Side chains at the interface of a minibinder and a PqqD family protein

The starting design is an 89-residue minibinder that rests its second helix against a PqqD family protein from Propionibacteriaceae, with its fourth helix touching alongside.

Target: MPDRYEVEELRDHYYIIRGREDGDLAETRVFVDPAVLADLRIEGVSAPDVVTTTIDYLLERQRIDDLPTQVDIEDVAAAYDDFAEHLRTRLGPAQG

Starting binder: PERHPGTPEEIEELPREIRRYLEEIRDELLRGEIPKDEFIFQALSAAYWAYYNSDKPQEFFDLFAEVIKDLPPDVRDKVVRLLRRIFFR

Folding the sequences together gives this model.
Amino acid sequence: MPDRYEVEELRDHYYIIRGREDGDLAETRVFVDPAVLADLRIEGVSAPDVVTTTIDYLLERQRIDDLPTQVDIEDVAAAYDDFAEHLRTRLGPAQG
Amino acid sequence: PERHPGTPEEIEELPREIRRYLEEIRDELLRGEIPKDEFIFQALSAAYWAYYNSDKPQEFFDLFAEVIKDLPPDVRDKVVRLLRRIFFR
Repeated sequence: MPDRYEVEELRDHYYIIRGREDGDLAETRVFVDPAVLADLRIEGVSAPDVVTTTIDYLLERQRIDDLPTQVDIEDVAAAYDDFAEHLRTRLGPAQG
Repeated sequence: PERHPGTPEEIEELPREIRRYLEEIRDELLRGEIPKDEFIFQALSAAYWAYYNSDKPQEFFDLFAEVIKDLPPDVRDKVVRLLRRIFFR
């Protein structure tokens, strides 16, 4: 189980992620551009759910203190070929 | 998002900082310590760092290309393509 992290919603589609790994405090700002979500065909999903799903995806692949200071959903989708499908699978219809 | 170039001294130091970071993650990739997708993500994050903190962000394209030139072509070519979207919008 990864360390717990907290999510704080800011204005203009920004979110702050705060957590610890081995005592190291990490803070990451996440930008969820609605236009990017539309391009990825992610519909009917709240932005906070996109943020937590994205952060969980990245934490399966790296430590929380290795996340960049800022994360843009567009960059995640560009770097990880399966990210858009991951979001659609985890957040799409028929969610359990 | 607003670009926020620093002082003349900070602007001069930024290429060194970016190069050091890129070389560190490149070395991690070459040693098998991180996968290709993670390297690409971190490289894009560094490109945005350069974009937001430089008066002449396009000048960083050559720096990135130089650091990654010895990587496997599939990773190198993908990073170059994505960097073009960032630096040459």

On helix 2, binder F41 sits among target L58, P68, V71, D75, V76, A79 and Y80, while its neighbors reach target Q62, D66 and D75. Helix 4 meets target A78 and D81. The structures here are computed, so read every effect on binding as a prediction and never as a measurement. Each trial makes one or more swaps in the incumbent, the best binder so far, and is judged against it.

1. Binder L44, on helix 2, lies against target D75. What follows from L to K at position 44? Prediction: The swap is predicted to diminish binding sharply, and the binder can no longer be placed reliably on the target. Lysine might seem a natural partner for aspartate, but the compact, nonpolar shape of leucine probably matters more here than an opposite charge.

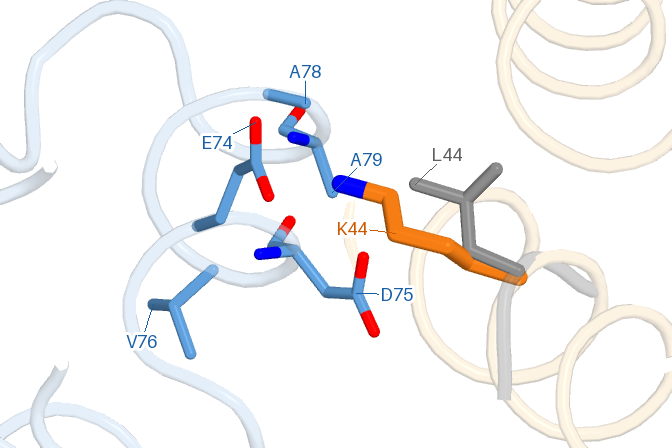
L to K at position 44, overlaid on the earlier pose, with the old side chain gray, the new one orange and target residues, including D75, A78 and A79, blue. The close-ups each come from a single predicted structure, whose polar contacts are dashed; the description keeps to bonds found in a majority of the models.

2. On helix 2, binder I40 touches target A79, while binder Y52 and the loop residue P1 have no lasting partner. How does the design fare with P to E at position 1, I to K at position 40 and Y to I at position 52? Prediction: The predicted effect is negative. K40 keeps the A79 contact and forms a salt bridge with target D81, but binder D37 now lies near that same acid. E1 and I52 remain unengaged. Repulsion may offset the new bridge, though no single swap can be blamed.

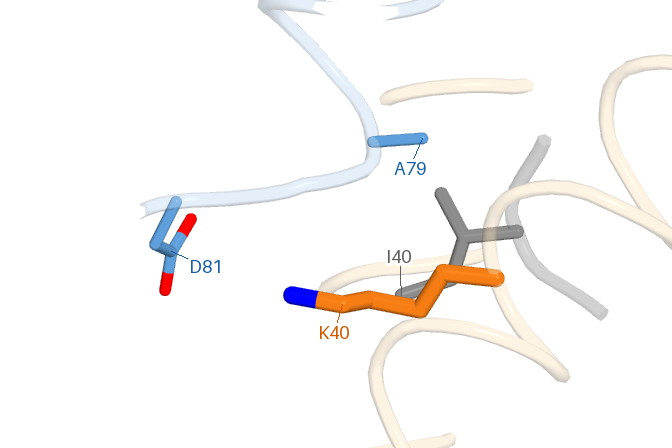
I to K at position 40, beside target A79 and D81.

3. Binder E38 touches target Q62, F41 fills the hollow around target L58 and V76, and K78 on helix 4 pairs with target D81. What about E to Q at position 38, F to A at position 41 and K to G at position 78? Prediction: Together they are predicted to diminish binding greatly. No dependable pose emerges. Losing the ring, losing the salt bridge and loosening a helix with glycine could all contribute.

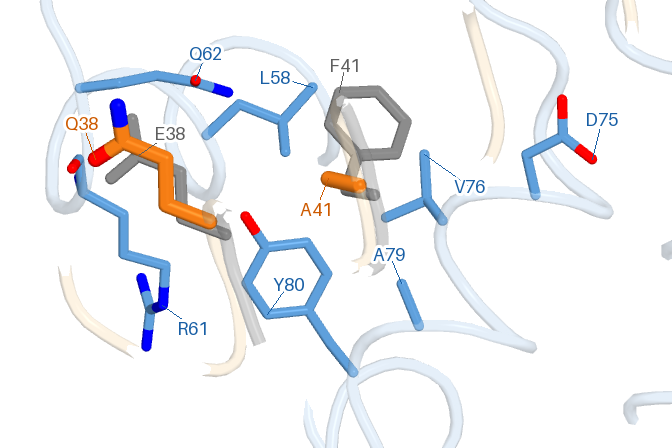
F to A at position 41 and E to Q at position 38, overlaid on the earlier pose near target L58, Q62 and Y80.

4. Binder D37, early in helix 2, rests against target Y80. What does D to F at position 37 do? Prediction: The predicted effect is strongly negative, and the binder's placement becomes uncertain, leaving no contacts to explain it. Aspartate often stabilizes the beginning of a helix, so that role may be worth more than a possible pairing of aromatic rings.

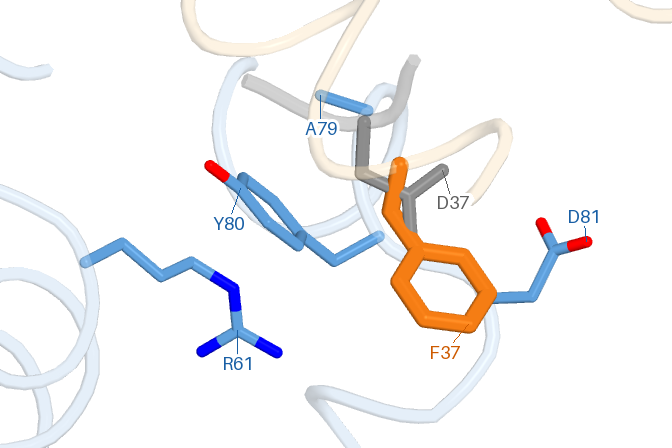
D to F at position 37, with target R61, Y80 and D81.

5. The ring of binder F41 touches nonpolar target side chains such as L58, P68, V71 and V76. How does the site respond to F to S at position 41? Prediction: This swap is predicted to diminish binding severely. The complex has no convincing arrangement, probably because a small, polar serine leaves the hydrophobic hollow empty.

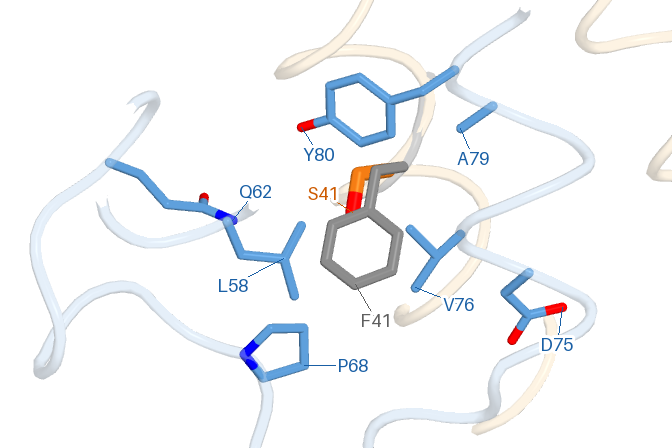
F to S at position 41, overlaid on the earlier pose among target L58, P68, V76 and Y80.

6. With binder F41 again in that hollow, what comes of F to A at position 41 alone? Prediction: The predicted effect is large and negative, again without a trustworthy pose. Alanine is nonpolar, so lost bulk is the likely cause it shares with serine. This swap could by itself account for trial 3.

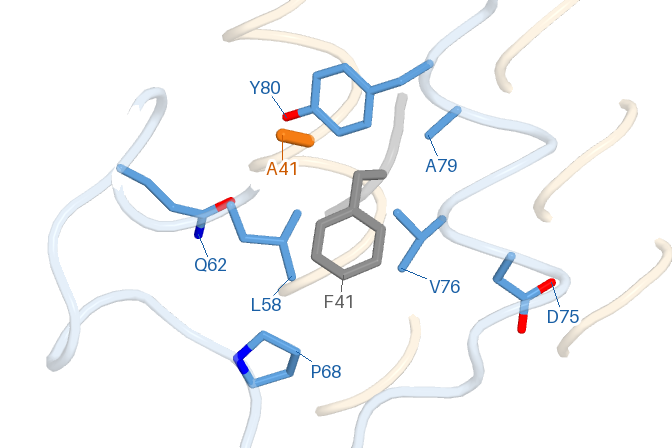
F to A at position 41, among target L58, P68, V76 and Y80.

7. Further along helix 2, binder Y48 leans on target D75. What happens with Y to S at position 48? Prediction: The swap is predicted to boost binding greatly, and this variant becomes the incumbent. S48 forms a hydrogen bond with D75, and binder R89 gains a salt bridge to target E74. Binder F41 loses touch with target A79, and binder Q42 drops its hydrogen bond to target Q62. A short hydroxyl side chain probably satisfies the carboxylate where a bulky ring crowds it.

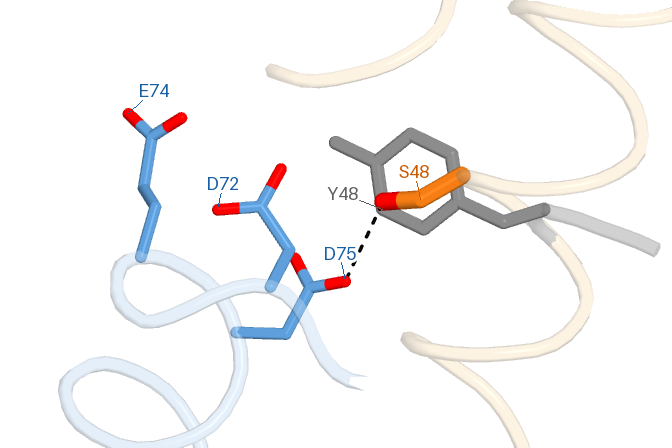
Y to S at position 48, near target D72, E74 and D75.

8. Binder F41 now contacts target L58, P68, V71, V76 and Y80. How does F to L at position 41 compare? Prediction: The predicted effect is about neutral, so F41 stays. L41 reaches much the same surface, trading V71 for target D75. Elsewhere, binder S45 bonds to the backbone of target Q70, binder E38 comes close to target D66, and the R89 bridge disappears. The hollow seems to need hydrophobic bulk more than aromaticity.

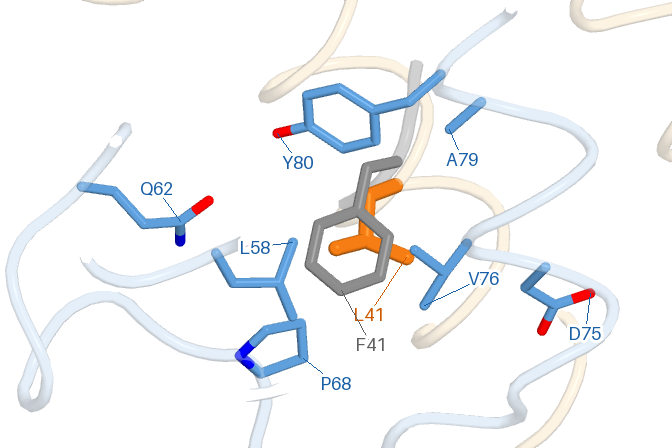
F to L at position 41, surrounded by target L58, P68, D75, V76 and Y80.

9. Binder E38 sits against target Q62. What is the effect of E to Q at position 38 on its own? Prediction: It is predicted to boost binding, and Q38 joins the incumbent. The Q62 contact persists, while binder Q42 leaves target P68 and the D66 backbone to form a hydrogen bond with Q62. Glutamine keeps the shape of glutamate without its charge, which plausibly suits a surface with the acidic D66 nearby.

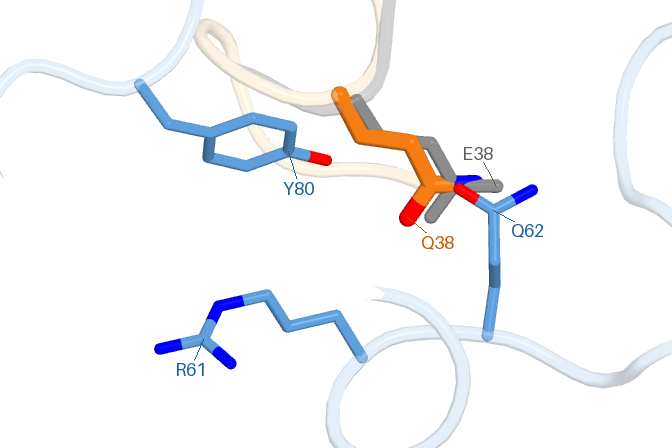
E to Q at position 38, with target R61, Q62 and Y80.

10. On helix 2, binder W49 lies against target T69 and Q70, and Y52 grazes target Q70 and D72. On helix 4, binder R85 just reaches target E74. What results from W to Y at position 49, Y to Q at position 52 and R to H at position 85? Prediction: The predicted effect is positive, and all three swaps are carried forward. Q52 forms a hydrogen bond with Q70, Y49 brushes target R29, T69 and Q70, and H85 stays in light contact with E74. Binder E2 also ends up near the like-charged target D12. The new hydrogen bond is a plausible contributor, but its share is not isolated.

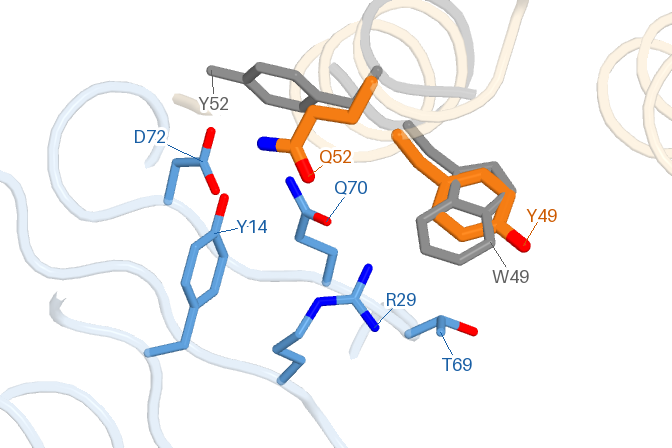
W to Y at position 49 and Y to Q at position 52, facing target R29, T69, Q70 and D72.

11. In the incumbent's opening loop, P1 touches target F31, and E2 forms a salt bridge with target R11 close to D12. Binder Q52 bonds to target Q70. What about P to F at position 1, E to R at position 2 and Q to Y at position 52? Prediction: The set is predicted to diminish binding markedly. F1 makes a backbone-to-backbone hydrogen bond with target T69, while R2 touches T69 and bonds to the backbones of target E27 and L67. Y52 finds no stable partner. The new loop contacts apparently cannot replace those lost, though the swaps cannot be judged separately.

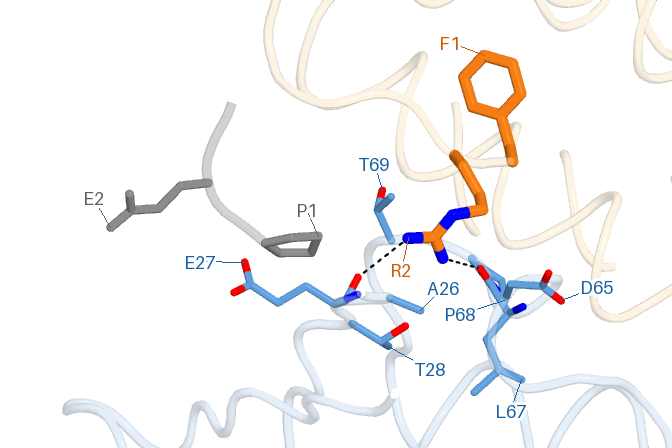
E to R at position 2 and P to F at position 1, with the old binder overlaid on the new pose near target E27, L67 and T69.

12. Binder L44 still rests on target D75. Where does F lead in its place, through L to F at position 44? Prediction: A strongly negative effect is predicted. F44 touches both D75 and target A78, and binder E2 moves clear of target D12, so the contacts alone do not explain the loss. The ring may be too bulky for the helix to seat well.

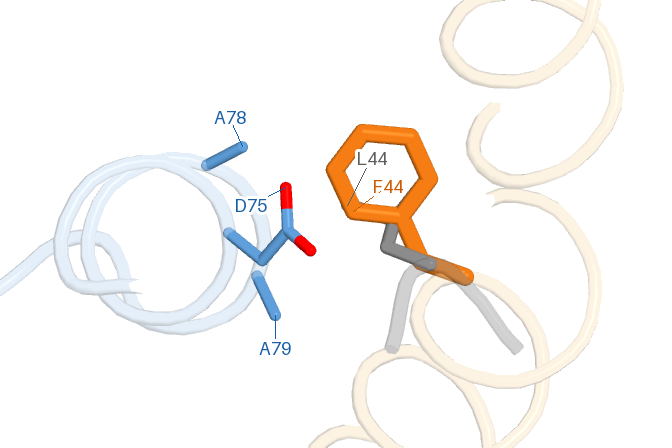
L to F at position 44, against target D75, A78 and A79.

13. Binder E2 is attracted to target R11 but lies near the acidic target D12. What does E to Q at position 2 change? Prediction: Predicted binding is essentially unchanged, and the incumbent keeps E2. Q2 gives up the salt bridge and instead touches D12 and forms a hydrogen bond with it. The lost attraction may roughly cancel the new bond and the relief from repulsion.

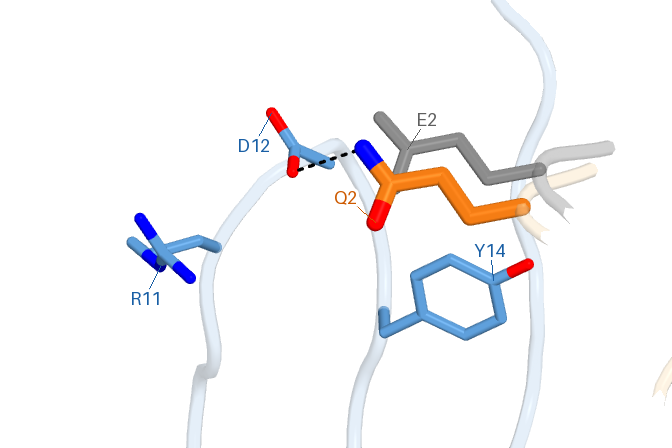
E to Q at position 2, beside target R11, D12 and Y14.

14. Return to the contact between binder L44 and target D75. How does L to H at position 44 fare? Prediction: Histidine is predicted to diminish binding steeply. H44 still touches D75, and binder F41 adds contacts with target D75 and A79, so the cause is not evident from the contacts. As with phenylalanine, a flat, rigid ring may fit this spot poorly.

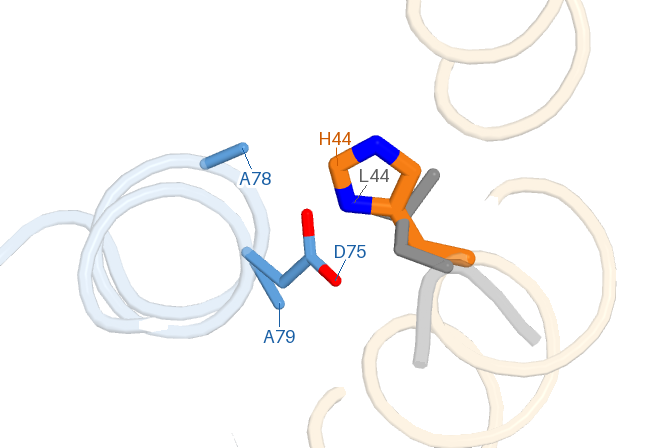
L to H at position 44, next to target D75, A78 and A79.

15. Binder Q42, on helix 2, forms a hydrogen bond with target Q62 and touches target P68. What follows from Q to L at position 42? Prediction: The predicted effect is negative. L42 keeps the P68 contact but cannot make the hydrogen bond, and binder P1 and E2 draw away from target F31 and D12. This rim of the hollow probably prefers a polar side chain.

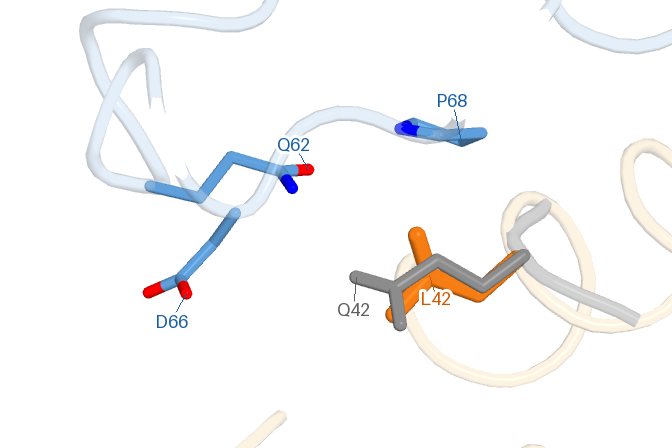
Q to L at position 42, with target Q62, D66 and P68.

16. Binder E24, on helix 1, has no persistent contact with the target. What does the charge reversal E to R at position 24 do? Prediction: It is predicted to leave binding about where it is, and E24 remains. R24 is equally unengaged, although binder K78 loses a hydrogen bond to the backbone of target A78. The position is likely too remote for its charge to matter much.

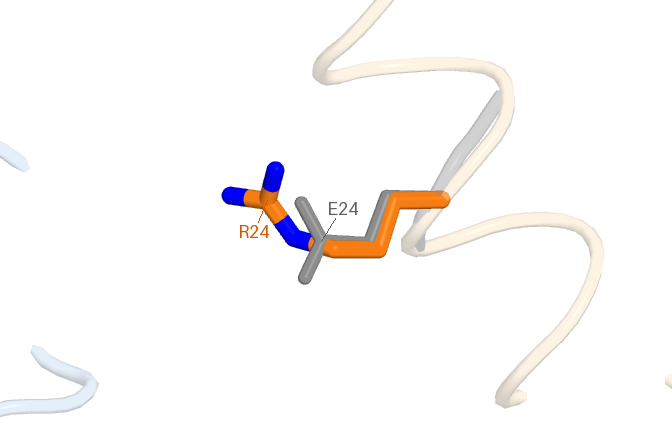
E to R at position 24, with no target residue near enough to draw.

17. Binder L44 touches target D75, and Y49 skims target R29, T69 and Q70. Binder K78 bonds to the target A78 backbone and pairs with target D81. What comes of L to S at position 44, Y to L at position 49 and K to Q at position 78? Prediction: The combination is predicted to diminish binding. S44 touches D75 and forms a hydrogen bond with it, binder F41 also reaches D75, and L49 grazes R29 and Q70. Q78 keeps the backbone bond but loses the salt bridge. That loss or the reduced nonpolar surface at position 44 could be responsible, but the trial cannot separate the swaps.

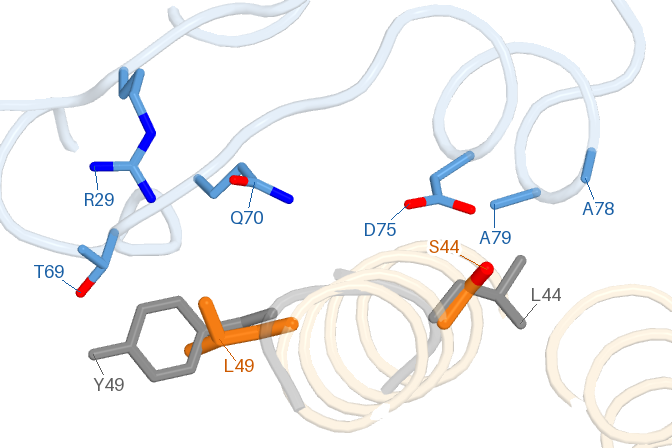
L to S at position 44 and Y to L at position 49, near target R29, Q70, D75 and A78.

18. Binder Q38 lies against target Q62. How does the design respond to Q to H at position 38? Prediction: The predicted effect is negligible, and Q38 is retained. H38 holds the same contact, while binder Q42 shifts its hydrogen bond from Q62 to the backbone of target D66. Histidine is mostly uncharged at neutral pH, which fits the idea that this position benefits from shedding a negative charge.

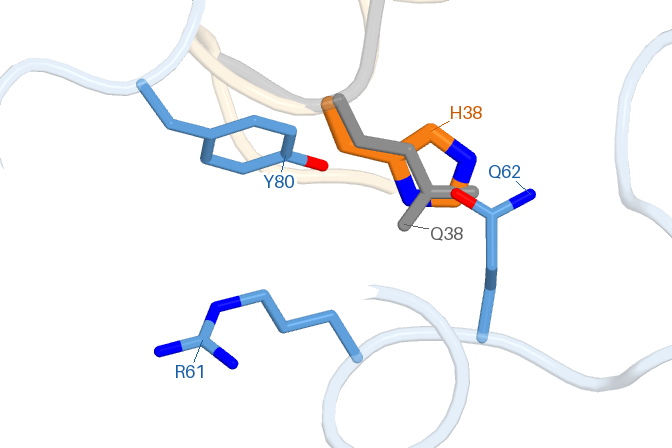
Q to H at position 38, alongside target R61, Q62 and Y80.

The best design overall is the incumbent from trial 10, predicted to bind far better than the start and modeled with a confident interface. It carries E to Q at position 38, Y to S at position 48, W to Y at position 49, Y to Q at position 52 and R to H at position 85.

Final binder: PERHPGTPEEIEELPREIRRYLEEIRDELLRGEIPKDQFIFQALSAASYAYQNSDKPQEFFDLFAEVIKDLPPDVRDKVVRLLRHIFFR

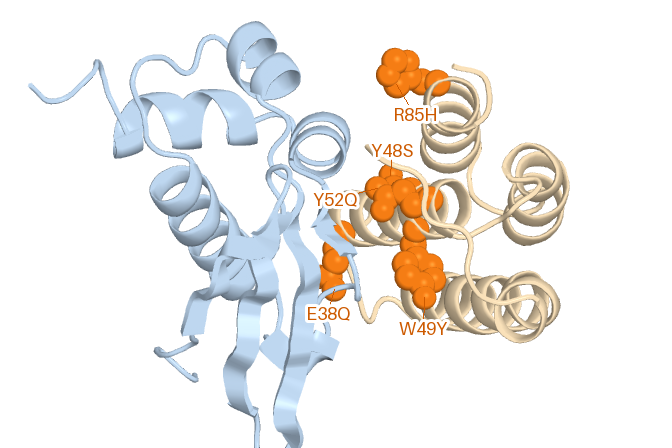
The whole final complex, with the target pale blue, the binder pale orange and the side chains that differ from the start as orange spheres.

For this target, the predictions favor a helix anchored by a large hydrophobic side chain at binder position 41, either phenylalanine or leucine, in the hollow formed by target L58, P68, V76 and Y80. Beside it they favor leucine at position 44 and aspartate at position 37. Around that core they prefer uncharged polar residues: serine at 48 for target D75, glutamine at 42 for target Q62, and glutamine or histidine at 38. Glutamine at 52 for target Q70 and lysine at 78 for target D81 also appear useful, though the evidence comes only from combined swaps.

The predictions argue against small side chains at binder position 41, rings or lysine at 44, phenylalanine at 37, leucine at 42, tyrosine at 48 and glutamate at 38. They also caution against judging a swap by its added contacts, since several variants gain new ones while their predicted binding falls.